Design review: a minibinder against the PepSY domain-containing protein from Nocardia

Target sequence: MLIVGLVVVILALTRNSGSHTAAPVPPTPPLSAALSCPSRVDGAVTIGNGAGGTDSGTAAILGFQHGFYSERSGAVARSFVAPDAANVSTPEIIQKAIDEQIPRGTTYCLRVEQLAGDRYNVDLTEHRPDGTTTVYRQQVSTVVRDNKNLIYAINER

Starting binder sequence: MKLYIRYLQIIDGDYVDQIVELYRYDPDDPDYYELLAVFRYKGPREIGINQDVEISAPVDVKSEEELKRIAEEAAKVRSIEDIRELLRRLRQ

This is the structural model for those sequences.
């Protein structure tokens, strides 16, 4: 009997009175307050939630998310994306997602790791007012257009 | 009881794994998490899915019957929208 569609991985739905250490990565304890995001640069890794810019691929990634979460503007967020980007929505679709899906009071933090060249591993952590934590893990590529670094594609990681 | 729900959307080429994990946890012991159940569905990757996602939240569960209902709903999760709707209903 399958509980879930194609593949079911069932550990016993039982009480365990002993120590439990088998989980591959234990969950992070729930946060009780807004997500802390101190700015830091450590080699190829940038952590922050600042306004960004177009001086680097990292800056463009920061700028997109700041436009999305802090400014709550699809147009500002999209301004950090190349016009010919492969899989990034229009400003209007981004604005609709912000308005309909992102509660006010949501906080976020980026961890951007530059790989070789114009590719980046991006961990985006958001914390919603209802106590929900979400981590998006993506790989981003950037291009230079008119002397600006812009997001070109969001790829699987 | 204190339940911790973790959802994972993991891209695997042309497919996507949707995983829901249910844990019992102790708010007084940050290292204690007891895995109760794992539900996994692997389906075709839809257009627009381009990132791995983890969503997690604590939930207070009032009865064994509510836990069974949560497990039944967790087994049906197929998207980020599904898990967010489940969590919304459970938190208020």
């Amino acid at each position: 009997m399958l509980i879930v569609g194609l593949v079911v991985v069932i550990l016993a739905l039982t009480r365990n009175s002993g120590s439990h250490t088998a989980a591959p990565v234990p969950p992070t304890p729930p946060l009780s307050a807004a997500l802390s995001c101190p700015s830091r640069v450590d080699g190829a890794v940038t952590i922050g939630n600042g306004a960004g810019g177009t001086d680097s691929g990292t800056a463009a990634i920061l700028g997109f998310q700041h436009g999305f979460y802090s400014e709550r503007s699809g147009a500002v967020a999209r301004s950090f994306v190349a016009p010919d980007a492969a899989n990034v929505s229009t400003p209007e679709i981004i604005q609709k997602a912000i308005d309909e899906q992102i509660p006010r009071g949501t906080t976020y933090c980026l961890r951007v790791e530059q790989l070789a060249g114009d590719r980046y591993n991006v961990d985006l952590t958001e914390h919603r007012p209802d106590g929900t934590t979400t981590v998006y893990r993506q790989q981003v590529s950037t291009v230079v257009r008119d002397n600006k670094n812009l997001i070109y594609a969001i790829n699987e990681r | 009881m204190k339940l911790y729900i973790r959802y994972l959307q993991i891209i695997d080429g042309d497919y996507v794994d949707q995983i829901v994990e249910l844990y019992r946890y102790d708010p007084d012991d940050p290292d204690y998490y007891e895995l109760l159940a794992v539900f996994r569905y692997k389906g075709p990757r839809e257009i627009g899915i381009n990132q791995d996602v983890e969503i997690s939240a604590p939930v207070d569960v009032k009865s064994e019957e509510e836990l069974k209902r949560i497990a039944e709903e967790a087994a049906k999760v197929r998207s980020i929208e599904d898990i967010r709707e489940l969590l919304r209903r459970l938190r208020q």

Every structure and binding outcome described here was computed, and none was measured.

1. The first variant changed binder aspartate 17 to glutamate. Predicted verdict: a loss. This position in the second strand had no stable contact with the target with either acid, and binder Arg91 gained a contact with target Gly131. The contacts did not explain the loss, and the starting sequence remained the working design.

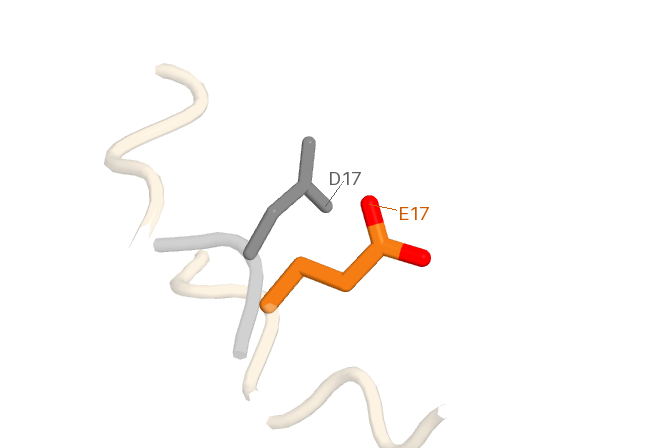
Aspartate 17 to glutamate, with the old side chain gray and the new one orange; target residues, blue in close-ups, are too distant to appear here. Each close-up shows one of several predicted models, with close polar atoms joined by dashes; the description keeps to bonds found in a majority of the models.

2. Aspartate 12 to serine was flagged as making little difference to predicted affinity. Neither side chain at this first-strand position engaged the target consistently, which may be why removing the charge mattered so little. Binder Arg91 again met target Gly131, and the mutation was not kept.

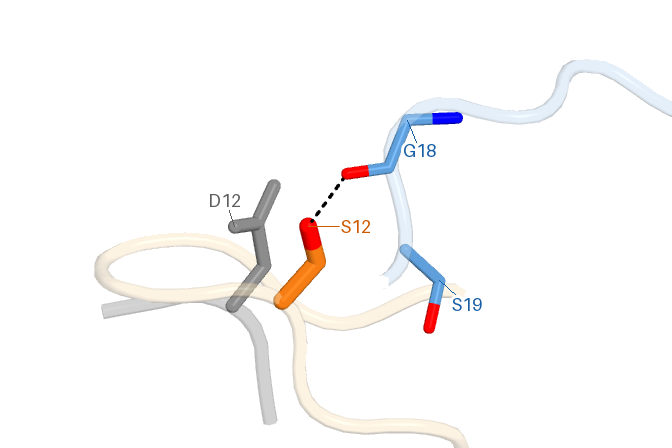
Aspartate 12 to serine, with target Gly18 and Ser19.

3. For glycine 13 to arginine, aspartate 52 to threonine and isoleucine 55 to threonine together, the direction of predicted binding was steeply downward. Binder Gly13 lay in a loop with no regular target partner. In the binder's fourth strand, Asp52 had paired backbone to backbone with target Arg137, and Ile55 had rested against target Thr134. The variant could not be placed reliably on the target and was dropped. Disturbed strand pairing was a plausible cause, but no single mutation could be blamed.

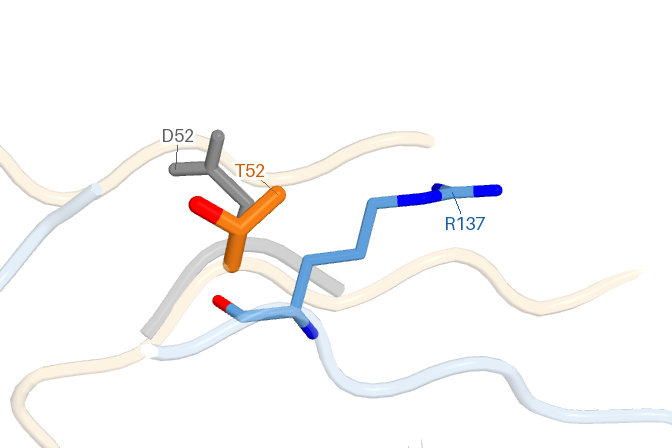
Aspartate 52 to threonine beside target Arg137, with the variant laid onto the earlier design's pose.

4. Tyrosine 4 to threonine, placed in the working design, appeared favorable to predicted binding. In the binder's first strand, Tyr4 had lain against target Pro27 and Pro30 and hydrogen-bonded to the backbone of target Thr28. The smaller threonine kept only the Pro27 contact, but binder Tyr33, Phe39 and Pro58 gained contacts with target Pro26, Val9 and Gly131, respectively. The benefit may have come from that redistributed packing. This variant became the working design.

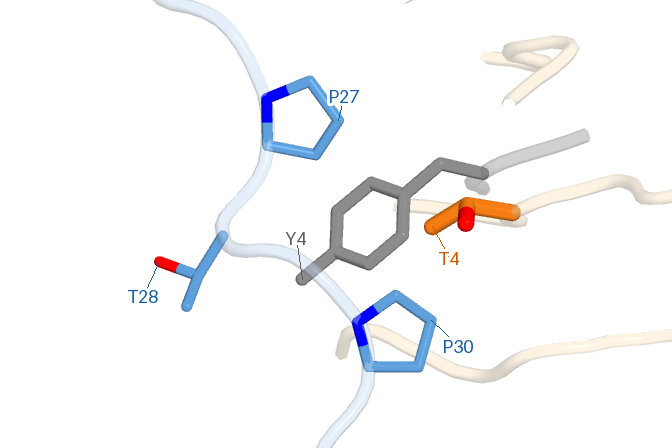
Tyrosine 4 to threonine, with target Pro27, Thr28 and Pro30.

5. With isoleucine 49 to phenylalanine, the modelled interface was far worse than that of the working design. Binder Ile49, a loop residue, had made no lasting target contact, yet the variant had no dependable binding position. The contacts offered no explanation, although the bulkier ring might have distorted the loop leading into the fourth strand. Isoleucine was retained.

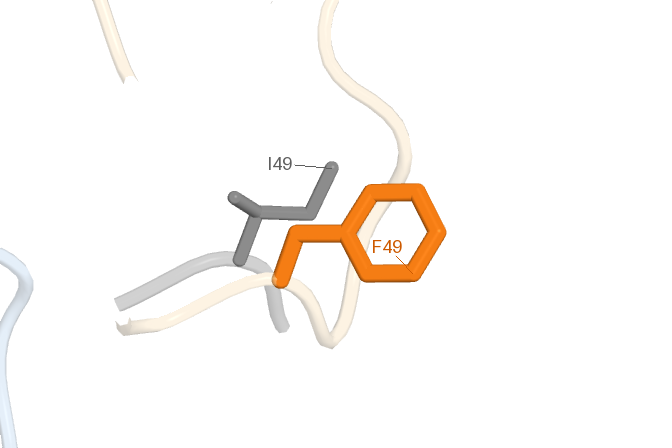
Isoleucine 49 to phenylalanine, with no target residue near enough to draw.

6. With leucine 8 to isoleucine, isoleucine 11 to proline and glutamine 51 to alanine, the predicted grip on the target tightened. In the binder's first strand, position 8 still had no stable partner, and Pro11 lay against target Glu156 as isoleucine had. In the loop, binder Ala51 kept glutamine's packing against target Tyr136 and Gln138 but lost its hydrogen bond to the latter, suggesting that a methyl group was enough there. The binder shifted, bringing its Leu87 against target Thr132, while its Tyr25, Leu35 and Phe39 left target Pro30, Pro24 and Val9, respectively. Credit could not be divided among the mutations, and all three were carried forward.

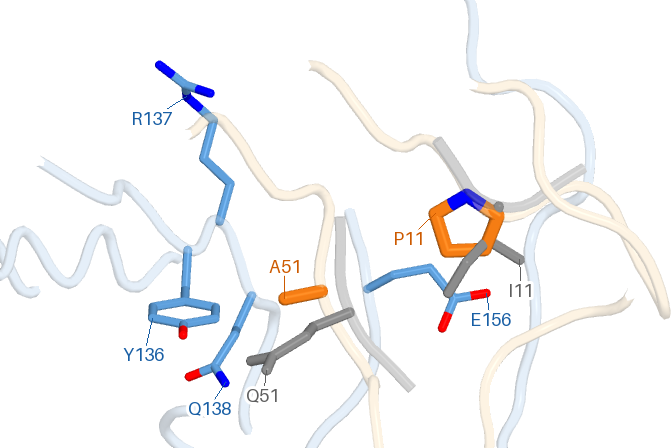
Glutamine 51 to alanine and isoleucine 11 to proline, with target Tyr136, Arg137, Gln138 and Glu156 and the old binder laid onto the new pose.

7. The next variant combined tyrosine 33 to isoleucine, glycine 48 to alanine and alanine 51 to valine. Predicted verdict: a large loss. Binder Tyr33, in the third strand, had leaned on target Pro26. In the binder's loop, Gly48 had grazed target Val7 and Val8, and Ala51 had sat against target Tyr136 and Gln138. No trustworthy arrangement of the complex emerged, and the variant was set aside. Added bulk in the loop or loss of the aromatic ring could each have contributed.

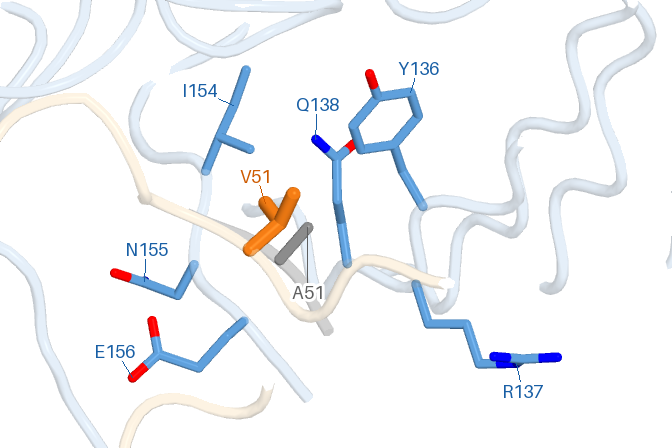
Alanine 51 to valine, laid onto the earlier design's pose, with target Tyr136 to Gln138 and Ile154 to Glu156.

8. Threonine 4 to tyrosine was flagged as a gain in predicted affinity. By this stage binder Thr4 had no consistent target contact, and the restored tyrosine only brushed target Thr28 as the binder shifted again. So light a contact hardly explained the gain. Since the opposite mutation had helped earlier, the preference here probably depended on the surrounding sequence and pose. Tyr4 returned to the working design.

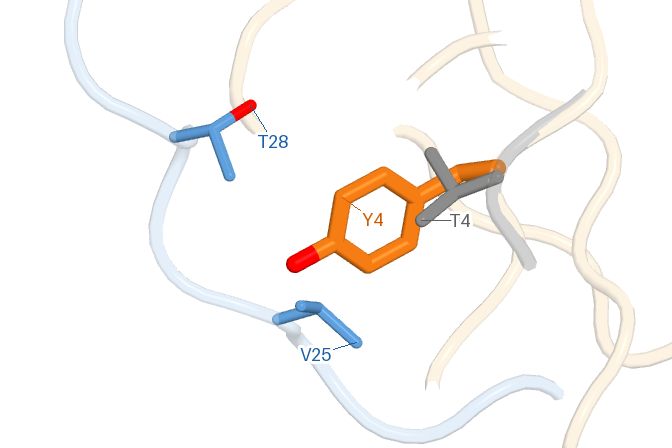
Threonine 4 to tyrosine, with target Val25 and Thr28 and the old binder laid onto the new pose.

9. For alanine 75 to tyrosine, computed binding moved sharply downward. Neither residue, in the binder's first helix, held a stable target contact. However, the binder moved and its Asn50 lost a hydrogen bond to the backbone of target Asn87, so the large ring may have acted indirectly. Alanine stayed.

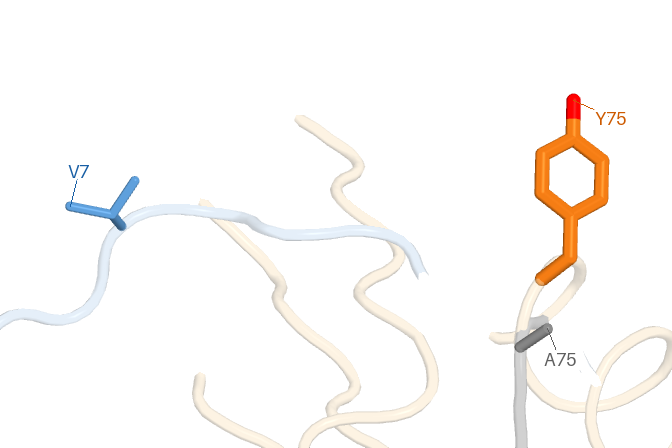
Alanine 75 to tyrosine, with target Val7.

10. Tyrosine 41 to leucine, serine 56 to alanine and arginine 88 to lysine together seemed strongly unfavorable to predicted binding. Binder Tyr41, in the third strand, had skimmed target Ile3 and Val4, and binder Arg88, in the second helix, had just reached target Asp130. Binder Ser56, in the fourth strand, had paired with target Thr133 through backbone atoms that alanine also has. The variant's placement was uncertain, and these contacts did not identify a cause. None of the mutations was kept.

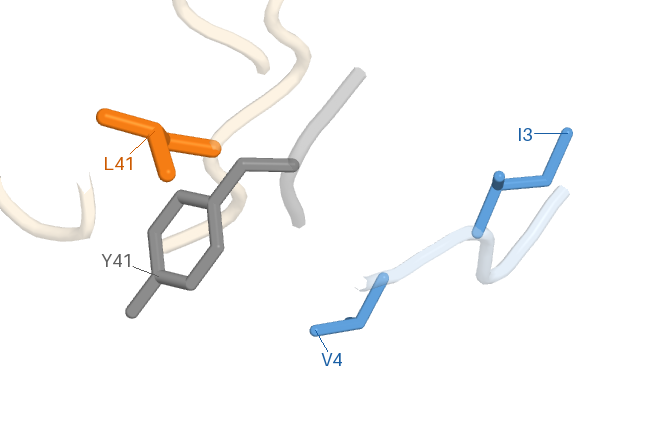
Tyrosine 41 to leucine, laid onto the earlier design's pose, with target Ile3 and Val4.

11. With asparagine 50 to alanine, the interface was predicted to be worse than that of the working design. From its loop, binder Asn50 had hydrogen-bonded to the backbone of target Asn87, nestled against target Ile154 and Asn155, and paired backbones with target Glu156. Alanine, which lacks the side-chain amide, kept only the packing. Binder Asp52 also met target Arg157 and came near the like charge of target Glu156. Lost hydrogen bonds and that repulsion probably accounted for the decline, and asparagine was retained.

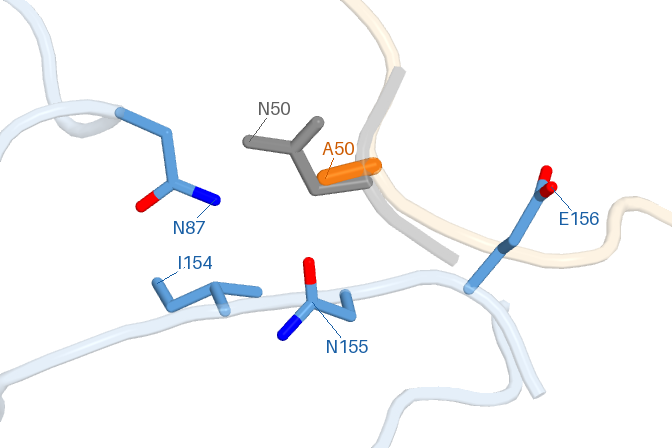
Asparagine 50 to alanine, with target Asn87, Ile154, Asn155 and Glu156.

12. With isoleucine 55 to histidine, the modelled grip loosened greatly. Binder Ile55 had rested on target Thr134 from the fourth strand, whereas the histidine variant found no reliable position and was discarded. Isoleucine is nonpolar and its branched shape favors strands, so a polar ring may have upset both packing and strand geometry. The earlier variant containing Thr55 fitted a need for a nonpolar residue, though it carried other mutations.

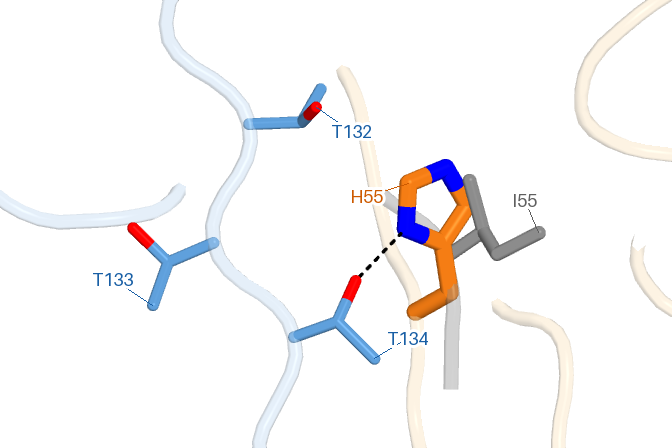
Isoleucine 55 to histidine, with target Thr132, Thr133 and Thr134.

13. Another variant changed lysine 42 to serine. Predicted verdict: a large loss. Binder Lys42, in the third strand, had made only glancing contact with target Ile3, and serine held none. The pose changed, and binder Asn50 lost its hydrogen bond to target Asn87 and its packing against target Asn155. Those indirect losses seemed a likelier cause than the local one. Lysine stayed.

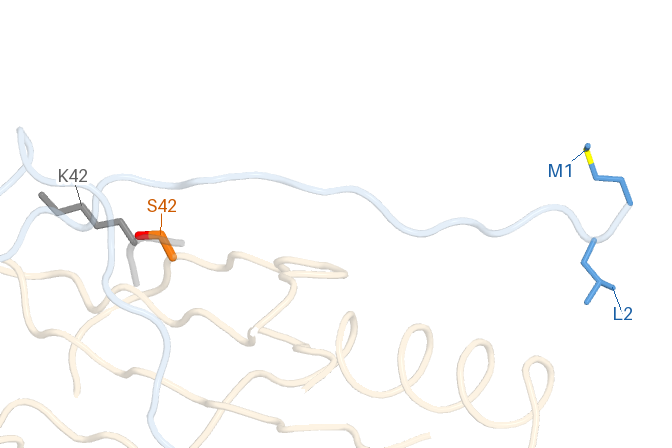
Lysine 42 to serine, with target Met1 and Leu2.

14. Glutamate 54 to leucine was flagged for a large drop in expected affinity. In the fourth strand, binder Glu54 had paired backbones with target Val135 and formed a salt bridge with target Arg137. Leucine preserved the backbone pairing in a shifted pose but, being uncharged, lost the salt bridge. This suggested that the charge pair was an important support for the strand, and glutamate was kept.

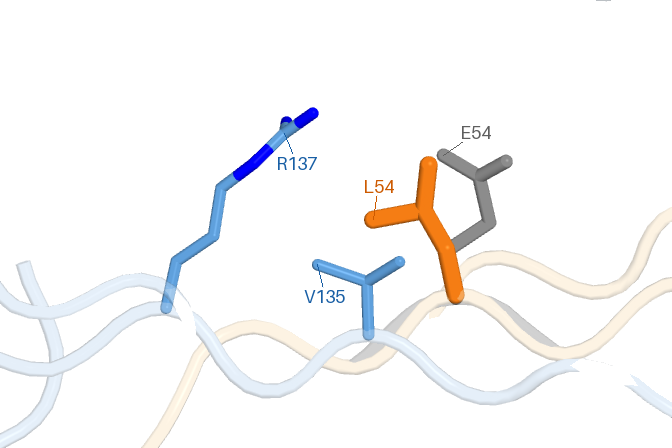
Glutamate 54 to leucine, with target Val135 and Arg137 and the old binder laid onto the new pose.

15. For asparagine 50 to serine, the direction of predicted binding was strongly downward. Binder Ser50 kept the loop's backbone pairing with target Glu156 but lost the hydrogen bond to target Asn87 and the packing against target Ile154 and Asn155. The binder shifted, and its Arg91 met target Gly131. Alanine had preserved the packing and cost less, so a close fit probably mattered here alongside hydrogen bonding. The working design was unchanged.

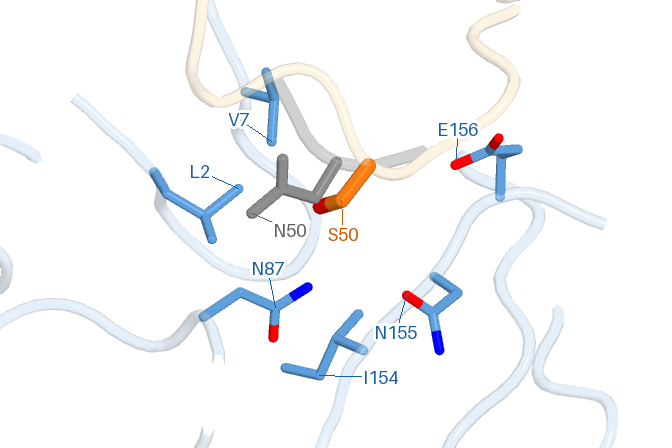
Asparagine 50 to serine, with target residues including Asn87, Ile154, Asn155 and Glu156 and the old binder laid onto the new pose.

16. Arginine 6 to lysine, valine 53 to serine and alanine 57 to leucine, placed in the working design, appeared highly unfavorable to computed binding. Binder Arg6, in the first strand, had lightly touched target Val25. In the fourth strand, binder Val53 and Ala57 had lain against target Tyr136 and Thr132, respectively. The complex could not be modelled with confidence, and the variant was dropped. Lost nonpolar packing at position 53 or crowding at position 57 was plausible, but neither was tested alone.

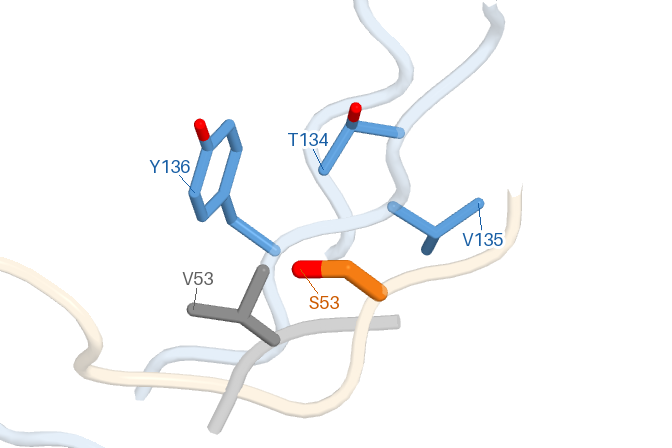
Valine 53 to serine, with target Thr134, Val135 and Tyr136.

The best design overall was variant 8, which had a confidently modelled interface and was predicted to bind far better than the starting design. With position 4 restored, its net mutations were leucine 8 to isoleucine, isoleucine 11 to proline and glutamine 51 to alanine.

Final binder sequence: MKLYIRYIQIPDGDYVDQIVELYRYDPDDPDYYELLAVFRYKGPREIGINADVEISAPVDVKSEEELKRIAEEAAKVRSIEDIRELLRRLRQ

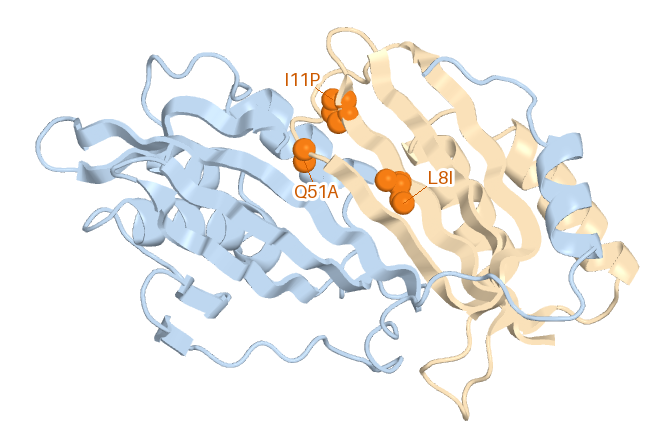
The whole final complex, with the target pale blue, the binder pale orange and the side chains that differ from the start as orange spheres.

The predictions favored a binder strand paired along target Thr133 to Arg137 through the backbones of binder Asp52, Glu54 and Ser56. On that strand they favored an acid at position 54, facing target Arg137, and nonpolar isoleucine at 55, with less direct support for valine at 53 and alanine at 57. In the preceding loop, asparagine was the best residue tried at 50, and a small alanine sufficed at 51.

Other contacts in the final model were never tested by mutation. Binder Arg45 and Arg84 formed salt bridges with target Glu156 and Glu126, respectively, and Arg84 also hydrogen-bonded to target Thr134 and Tyr136. Binder Tyr32 and Glu34 hydrogen-bonded to target His20, as did binder Arg91 to the backbone of target Asp130, while binder Ala37 and Leu87 supplied nonpolar packing.

The predictions disfavored removing the charge at binder position 54, shortening Asn50 or placing histidine at 55. They also disfavored phenylalanine at 49, tyrosine at 75 and serine at 42, all binder positions with little or no direct contact with the target.